Target, the sulfurtransferase complex subunit TusC from Oceanospirillales: MMSEQRILIIVRHPPIGSSWVREALEAALVGAALGQSISLLFMGEGVLALLPDQQTGPLGQKGTGAMIDVLPLYDIEQIHVDQESLERLGLRQEQLNCETRLASPVNLITQHDLVLNF

Starting binder, a nanobody (VHH): QVQLVETGGGLVQPGGSLKLSCAASGSISNFDIVGWYRQAPGKQRELVATMYRDIGPISEDSVKGRFTISRDNAKNTVYLQMNSLKPEDTAVYYCNALRFGGDFEAYWGQGTQVTVSS

Structure prediction before any mutation:
Amino acid sequence: MMSEQRILIIVRHPPIGSSWVREALEAALVGAALGQSISLLFMGEGVLALLPDQQTGPLGQKGTGAMIDVLPLYDIEQIHVDQESLERLGLRQEQLNCETRLASPVNLITQHDLVLNF
Amino acid sequence: QVQLVETGGGLVQPGGSLKLSCAASGSISNFDIVGWYRQAPGKQRELVATMYRDIGPISEDSVKGRFTISRDNAKNTVYLQMNSLKPEDTAVYYCNALRFGGDFEAYWGQGTQVTVSS
Repeated sequence: MMSEQRILIIVRHPPIGSSWVREALEAALVGAALGQSISLLFMGEGVLALLPDQQTGPLGQKGTGAMIDVLPLYDIEQIHVDQESLERLGLRQEQLNCETRLASPVNLITQHDLVLNF
Repeated sequence: QVQLVETGGGLVQPGGSLKLSCAASGSISNFDIVGWYRQAPGKQRELVATMYRDIGPISEDSVKGRFTISRDNAKNTVYLQMNSLKPEDTAVYYCNALRFGGDFEAYWGQGTQVTVSS
């Protein structure tokens, strides 16, 4: 393998009303498939993407929840969430539908070679 | 609904070769990310090789130079060429495929056994 890049993908937009979260998760999965080290940070309204998907439509699309469920299967296990964002939205880490680590955005950013914002 | 069907597994002596095939059942067209994973008894499933469309292939370090993933888009089939097989390559091998787009789809095969033994 050529030199591995440590890539941080920041998800700041909500899962509804735009394609930002889907685009971020696609970038994560493609990066991992190409051998890159991928970490995710959910902050702002992006943390809403981590809530359980209680209503799946009859259209066969499970929203971004299905994409999040497969992340560990593609060796994307560094999934971080911003504590201040959870508190602002009245959420607790235990309500999230995947295993996450609390992180400070500033500290996390300094630990990566490339940062992509969505 | 799509199923992935793996073929080509079997018993082989150390140093031998096998070529695994993974074909989609049904009418689903091209996949964006394809991969092969393996799981030995009592161990976690691990990534073996992946590619994103025609970009790649990427192989995990323990099999680099010995295993090569490829795909035939016209046949909607993915292959894993395995050379210089070792007893530690003994595992069930699973094909995986992701399709992006308006609907996210992720599929896993049922697996095919590869046994490398004298």

The site on TusC was a largely hydrophobic, helical surface running from Arg22 to Leu34 and from Gly63 to Tyr74, bordered by the loop residues Gly35 and Asp75. Numbering is sequential along each chain and follows no antibody scheme. All structures and binding outcomes here were computed, and none was measured.

## Trial 1: L98W

Leu98, in the binder's CDR3, packed against target Leu29 and Tyr74. The L98W variant was predicted to lose affinity. It had no reliable pose, perhaps because the indole was too bulky for the space between those residues.

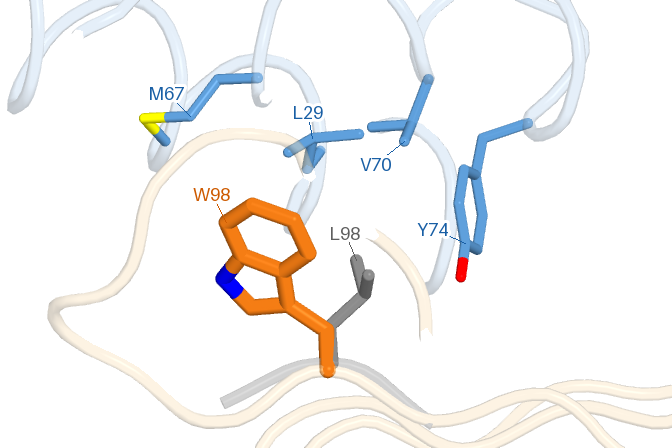
L98W laid onto the earlier pose near Leu29, Met67, Val70 and Tyr74, with the old side chain gray, the new one orange and target residues blue. Only one of the repeated predictions is pictured each time, with dashes for its possible hydrogen bonds; the text counts only contacts that most of the models share.

## Trial 2: I33S

Binder Ile33, in CDR1, rested on target Val30 and Ala33. The prediction made I33S a downgrade to binding. No dependable pose emerged, and a small, polar serine probably left this hydrophobic patch poorly covered.

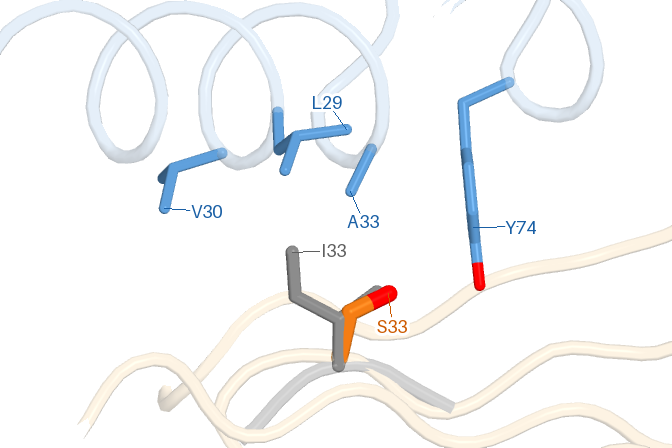
I33S laid onto the earlier pose, with target Leu29, Val30, Ala33 and Tyr74.

## Trial 3: I55F

Binder Ile55, in CDR2, had no consistent contact with the target. I55F was predicted to come out far ahead of the running best, and was carried forward.

The new ring only grazed target Leu34, which hardly explained the gain. Elsewhere, binder Ile33 reached target Tyr74, binder Arg45 left target Leu73, and binder Glu60 came near the similarly charged target Asp75. The benefit may have come from a shift in how the binder sat.

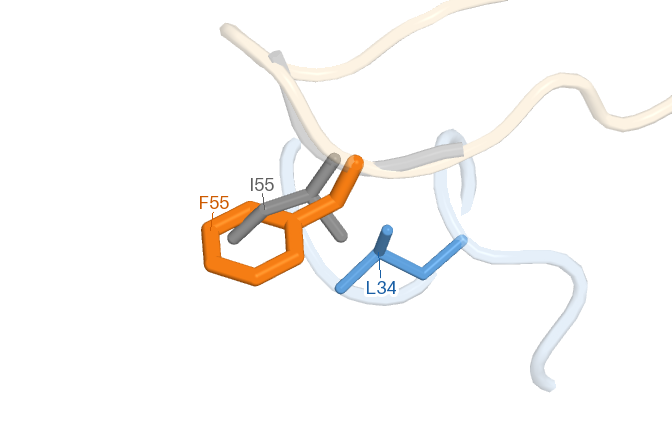
I55F beside target Leu34.

## Trial 4: F104M

Phe104, in the binder's CDR3, lay against target Ala66, Met67 and Val70. F104M yielded a binder predicted to be about equivalent to the running best, and was set aside. In a different pose, the methionine met target Arg22, Gly63, Thr64 and Met67, with a backbone-to-backbone hydrogen bond to Gly63. The new contacts may have offset those lost.

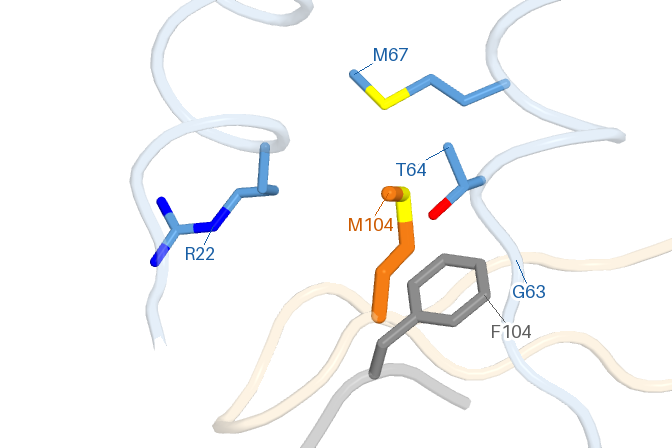
F104M with the old binder laid onto the new pose, near target Arg22, Gly63, Thr64 and Met67.

## Trial 5: P57N

Binder Pro57, in CDR2, made no lasting target contact. In the model, the P57N variant looked like a better binder than the running best, and replaced it.

Asn57 packed on target Leu34, while binder Ile58 left that residue. Framework Leu47 gained contact with target Tyr74 and Asp75, and binder Glu60 moved away from Asp75. Removing the rigid proline may have let CDR2 settle and eased the charge repulsion.

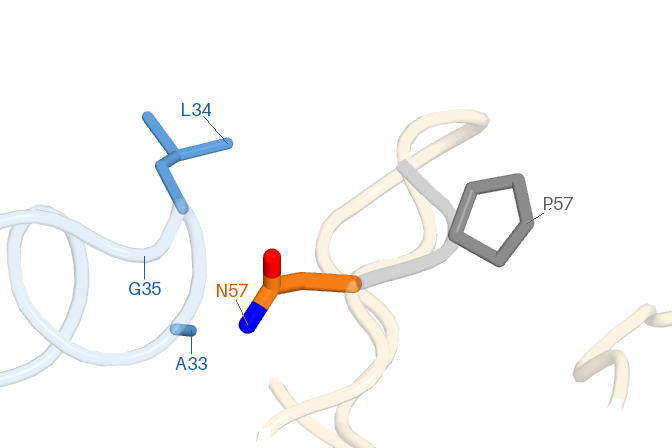
P57N with the old binder laid onto the new pose, near target Ala33, Leu34 and Gly35.

## Trial 6: G102D

Binder Gly102, in CDR3, just brushed target Arg22. The G102D variant was predicted to keep its affinity, and the running best stood. The aspartate formed no persistent contact, even with Arg22, so its charge probably faced solvent.

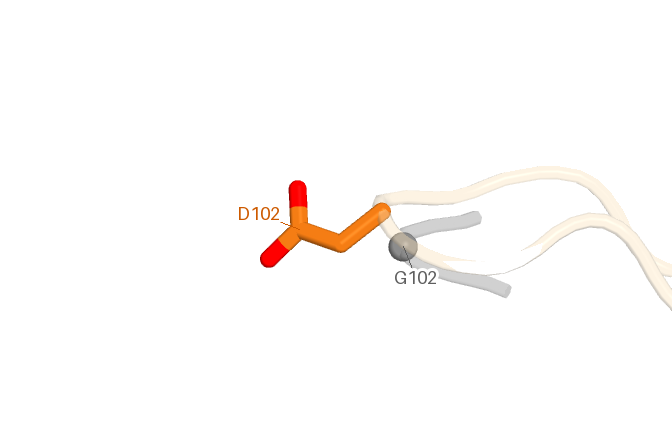
G102D, with no target residue close enough to be drawn.

## Trial 7: T50A

Binder Thr50, in CDR2, hydrogen-bonded to the backbone of target Ala33 and packed on Ala33 and Tyr74. T50A registered as a neutral mutation for predicted binding and was not kept. Alanine retained only the packing on Ala33, and binder Phe55 lost target Leu34. The hydrogen bond apparently added little overall.

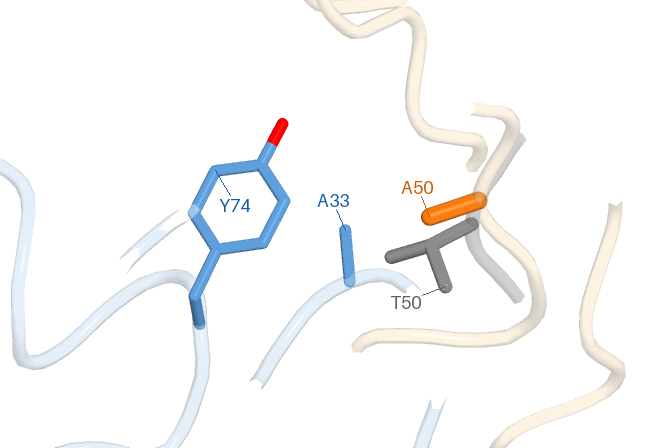
T50A beside target Ala33 and Tyr74.

## Trial 8: F104I

Binder Phe104 now covered target Gly63, Ala66, Met67 and Val70. F104I was expected to fall behind the running best.

Isoleucine reached only Ala66 and Met67. Binder Ile33, Leu98 and Phe100 also lost target Val30, Leu29 and Met67, respectively. A short, β-branched side chain probably could not span a surface that phenylalanine covered and flexible methionine could adapt to.

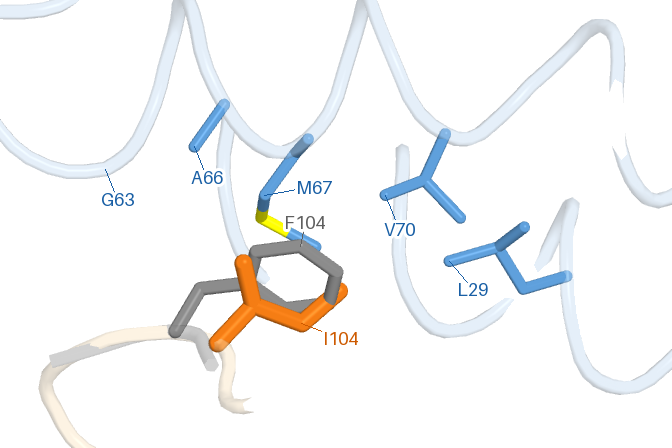
F104I among target Leu29, Gly63, Ala66, Met67 and Val70.

## Trial 9: L98A

Binder Leu98 still sat against target Leu29 and Tyr74. L98A yielded a much looser binder in the prediction. Alanine scarcely reached Tyr74, while binder Ile33 lost target Val30 and binder Phe55 lost target Leu34. Alongside the tryptophan result, this suggested that the space needed filling with a medium-sized side chain.

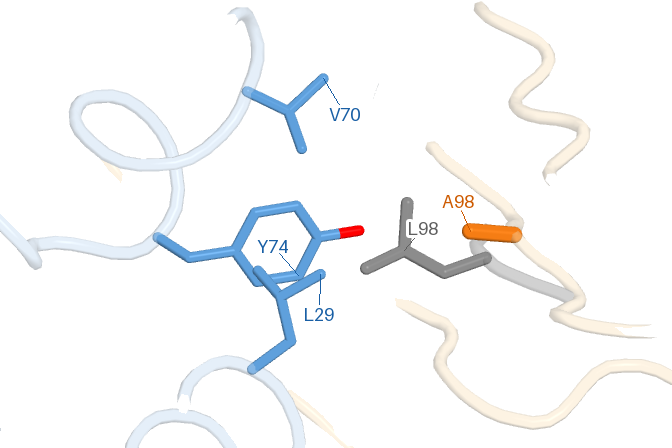
L98A near target Leu29, Val70 and Tyr74.

## Trial 10: N96D/G101M/G102A/F104D

In the binder's CDR3, Asn96 hydrogen-bonded to target Tyr74, Gly101 skimmed Arg22 and Glu26, Gly102 skimmed Arg22, and Phe104 covered its patch around Met67. The N96D/G101M/G102A/F104D variant looked like a far worse binder than the running best in the model.

No credible pose was found. Placing carboxylates against hydrophobic surface and stiffening the loop by removing glycines were both plausible causes, but their effects could not be separated.

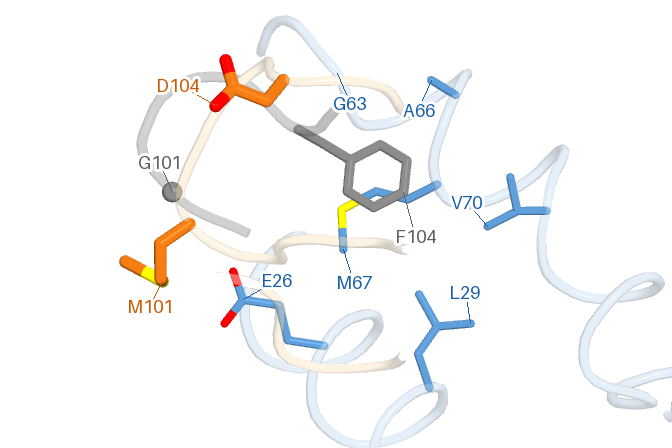
F104D and G101M laid onto the earlier pose, with target Glu26, Leu29, Ala66, Met67 and Val70.

## Trial 11: L98Y

Binder Leu98, lying against target Leu29 and Tyr74, was changed to tyrosine. The L98Y variant was predicted to lose a great deal of affinity. It could not be placed with confidence. As with tryptophan, a rigid aromatic ring seemed a poor substitute for leucine.

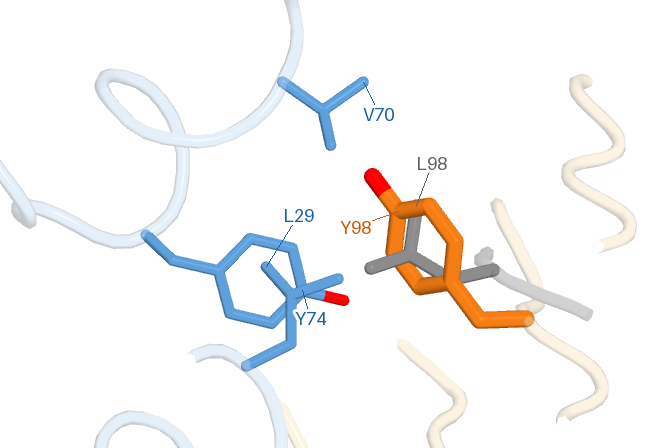
L98Y near target Leu29, Val70 and Tyr74.

## Trial 12: T50G/F100W/G102A/F104L

Binder Phe100, in CDR3, packed on target Glu26, Leu29, Val30 and Met67. Binder Thr50 touched target Ala33 and Tyr74, Gly102 brushed Arg22, and Phe104 lay around Met67. T50G/F100W/G102A/F104L amounted to a severe downgrade to predicted binding.

The pose was uncertain. Reshaping both phenylalanines may have spoiled the fit of CDR3, though no single mutation could be blamed.

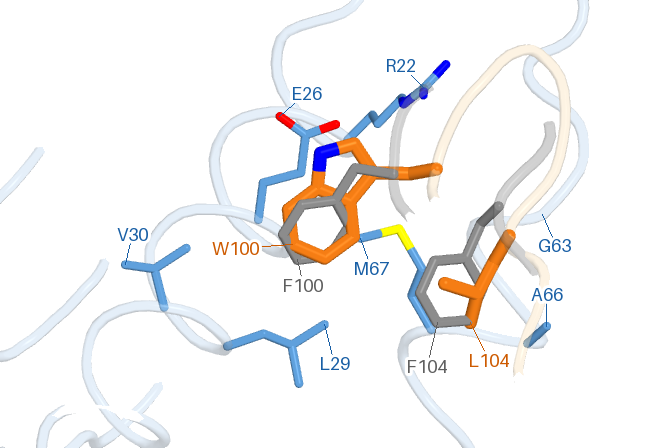
F100W and F104L among target Arg22, Glu26, Leu29, Val30, Ala66 and Met67.

## Trial 13: I33M/T50I/Y52L/F104I

Binder Ile33 touched target Leu29, Val30, Ala33 and Tyr74, and Tyr52 in CDR2 rested on target Val30 and Leu34. Binder Thr50 and Phe104 sat as before. I33M/T50I/Y52L/F104I was predicted to finish far behind the running best.

There was no trustworthy pose. All the replacements were hydrophobic, suggesting that shape mattered too. F104I had already been unfavorable alone, but the others' shares were unknown.

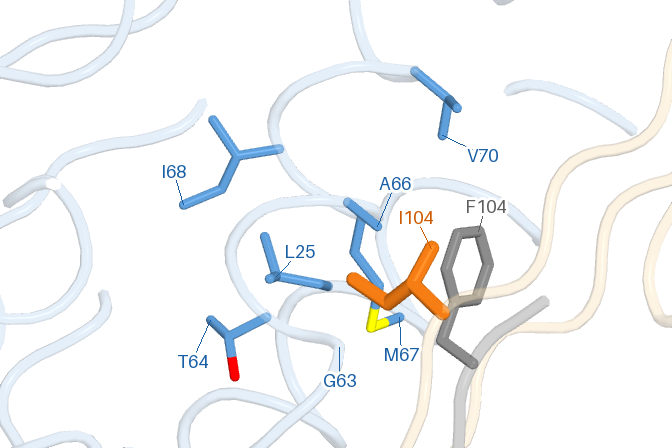
F104I laid onto the earlier pose, with target Gly63, Ala66, Met67 and Val70 among its neighbors.

## Trial 14: F55I/G102D/F104M/A106I

Binder Phe55 packed on target Leu34, Gly102 brushed Arg22, Phe104 covered Gly63, Ala66, Met67 and Val70, and Ala106 in CDR3 grazed Val70. F55I/G102D/F104M/A106I yielded a tighter binder in the prediction and became the running best.

The restored Ile55 held target Leu34, and Met104 packed on Ala66, Met67 and Val70. Asp102 lightly touched target Gly63, as Ile106 did Val70 and Leu73. Binder Asn57 gained target Gly35, while binder Leu98 lost target Leu29. G102D and F104M had each been neutral alone, so the gain may have come from the other mutations or from the combination.

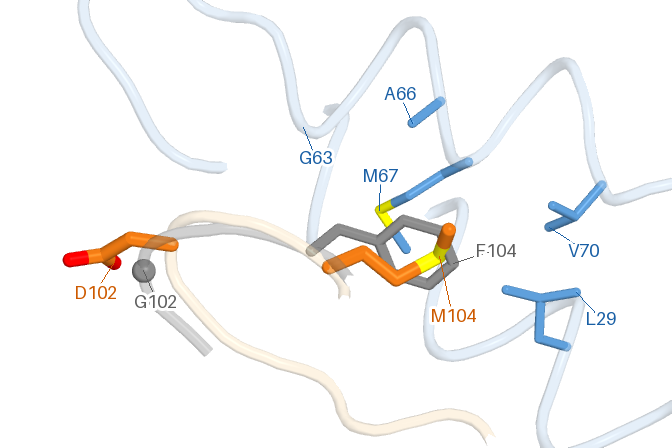
F104M and G102D, with target Leu29, Gly63, Ala66, Met67 and Val70.

## Trial 15: I33Q

Binder Ile33 now packed on target Leu29, Ala33 and Tyr74. As modelled, the I33Q variant looked like a much worse binder than the running best. It gave no reliable pose. Glutamine is longer than serine but also polar, so both results pointed to a need for hydrophobic packing here.

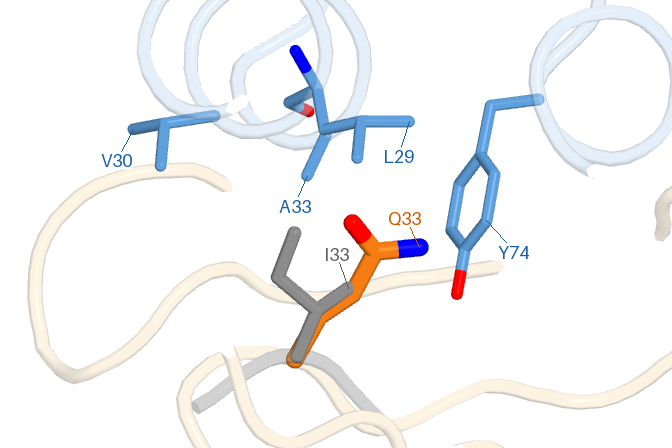
I33Q laid onto the earlier pose, with target Leu29, Val30, Ala33 and Tyr74.

## Trial 16: L98Y

In this running best, binder Leu98 packed only on target Tyr74. The L98Y variant was again predicted to lose much of its affinity.

This time the tyrosine reached both Leu29 and Tyr74, but binder Asn57 lost target Gly35 and binder Phe100 lost target Met67. The ring may have made room for itself at the expense of the surrounding fit.

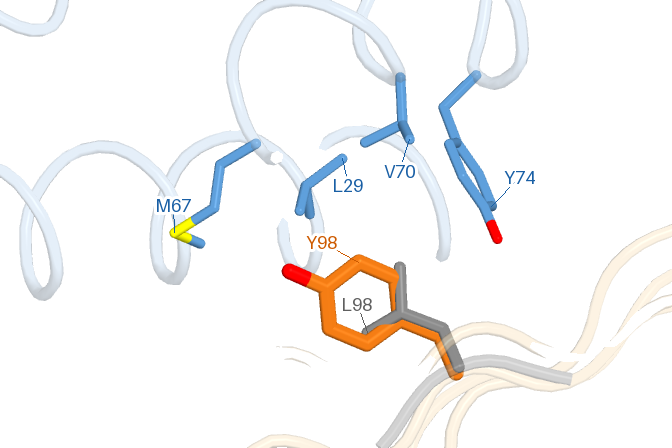
L98Y among target Leu29, Met67, Val70 and Tyr74.

## Trial 17: Y52H

Binder Tyr52 lay on target Val30 and Leu34. Y52H was computed to be a major downgrade to binding. No convincing pose resulted, and the smaller, more polar imidazole probably covered these aliphatic residues less well.

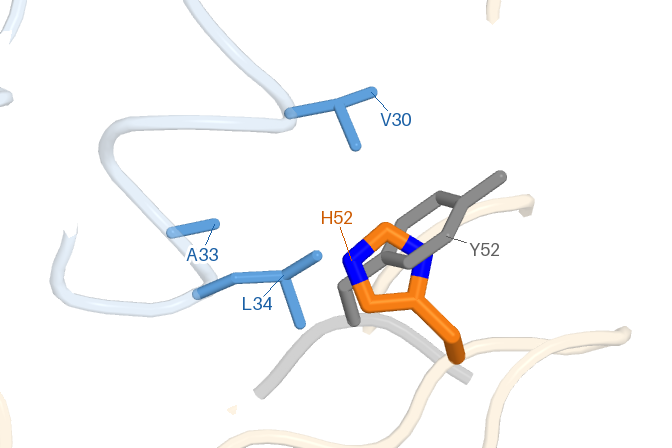
Y52H near target Val30, Ala33 and Leu34.

## Trial 18: I33V/N57Y/L98I/G101S

Binder Ile33 touched target Leu29, Ala33 and Tyr74, Asn57 touched Leu34 and Gly35, Leu98 touched Tyr74, and Gly101 skimmed Arg22 and Glu26. I33V/N57Y/L98I/G101S was expected to land far behind the running best.

Val33 kept only Tyr74, while Tyr57 and Ile98 matched their predecessors' contacts. Ser101 made a hydrogen bond involving backbone with target Arg22. Binder Asp103 gained a salt bridge to target Lys62, and binder Ile106 packed on Val70. However, binder Phe100 lost target Met67 and binder Met104 lost Ala66. The peripheral gains apparently did not repay the lost central packing, though no mutation was isolated.

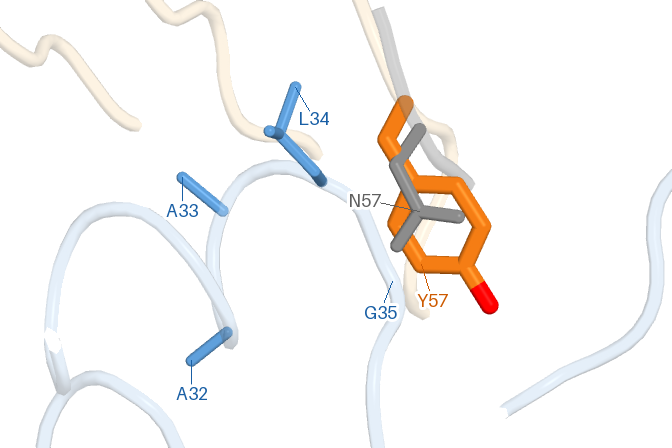
N57Y beside target Ala32, Ala33, Leu34 and Gly35.

## The final design

The best design overall came from trial 14: QVQLVETGGGLVQPGGSLKLSCAASGSISNFDIVGWYRQAPGKQRELVATMYRDIGNISEDSVKGRFTISRDNAKNTVYLQMNSLKPEDTAVYYCNALRFGDDMEIYWGQGTQVTVSS

It differed from the start by P57N/G102D/F104M/A106I, position 55 having returned to isoleucine. It was predicted to bind far better than the starting nanobody, with a confidently modelled interface.

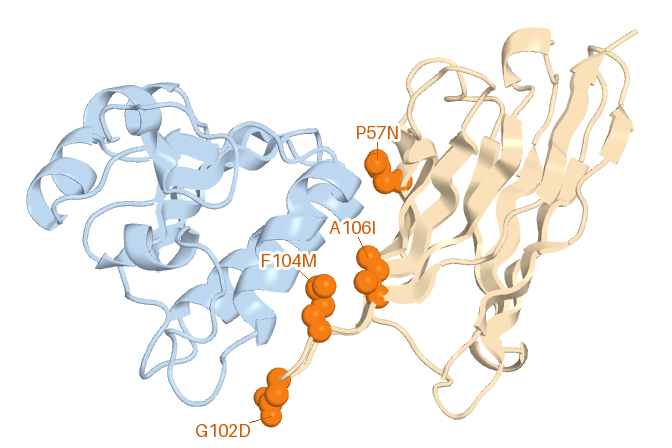
The final complex, with the target pale blue, the binder pale orange and the side chains that differ from the start as orange spheres.

## What the target wanted

The predictions favored closely fitted hydrophobic side chains over target Leu29, Val30, Ala33, Leu34 and Tyr74. On the binder, that meant isoleucine at 33, leucine at 98 and tyrosine at 52. Phe100 bridged target Glu26, Leu29, Val30 and Met67, although it was never varied alone. Position 104 suited phenylalanine or methionine, long enough to cover target Ala66, Met67 and Val70. Framework Tyr37, Leu47 and Trp108, all untested, completed the interface around target Leu73 to Asp75.

Near target Leu34, the predictions preferred asparagine to proline at binder position 57, and either phenylalanine or isoleucine served at 55, depending on the other residues. Position 50 tolerated alanine, and 102 tolerated aspartate.

The predictions disfavored polar residues at binder position 33, aromatics or alanine at 98, histidine at 52 and isoleucine at 104. Changing several central residues together also fared poorly, even when new polar contacts appeared at the rim.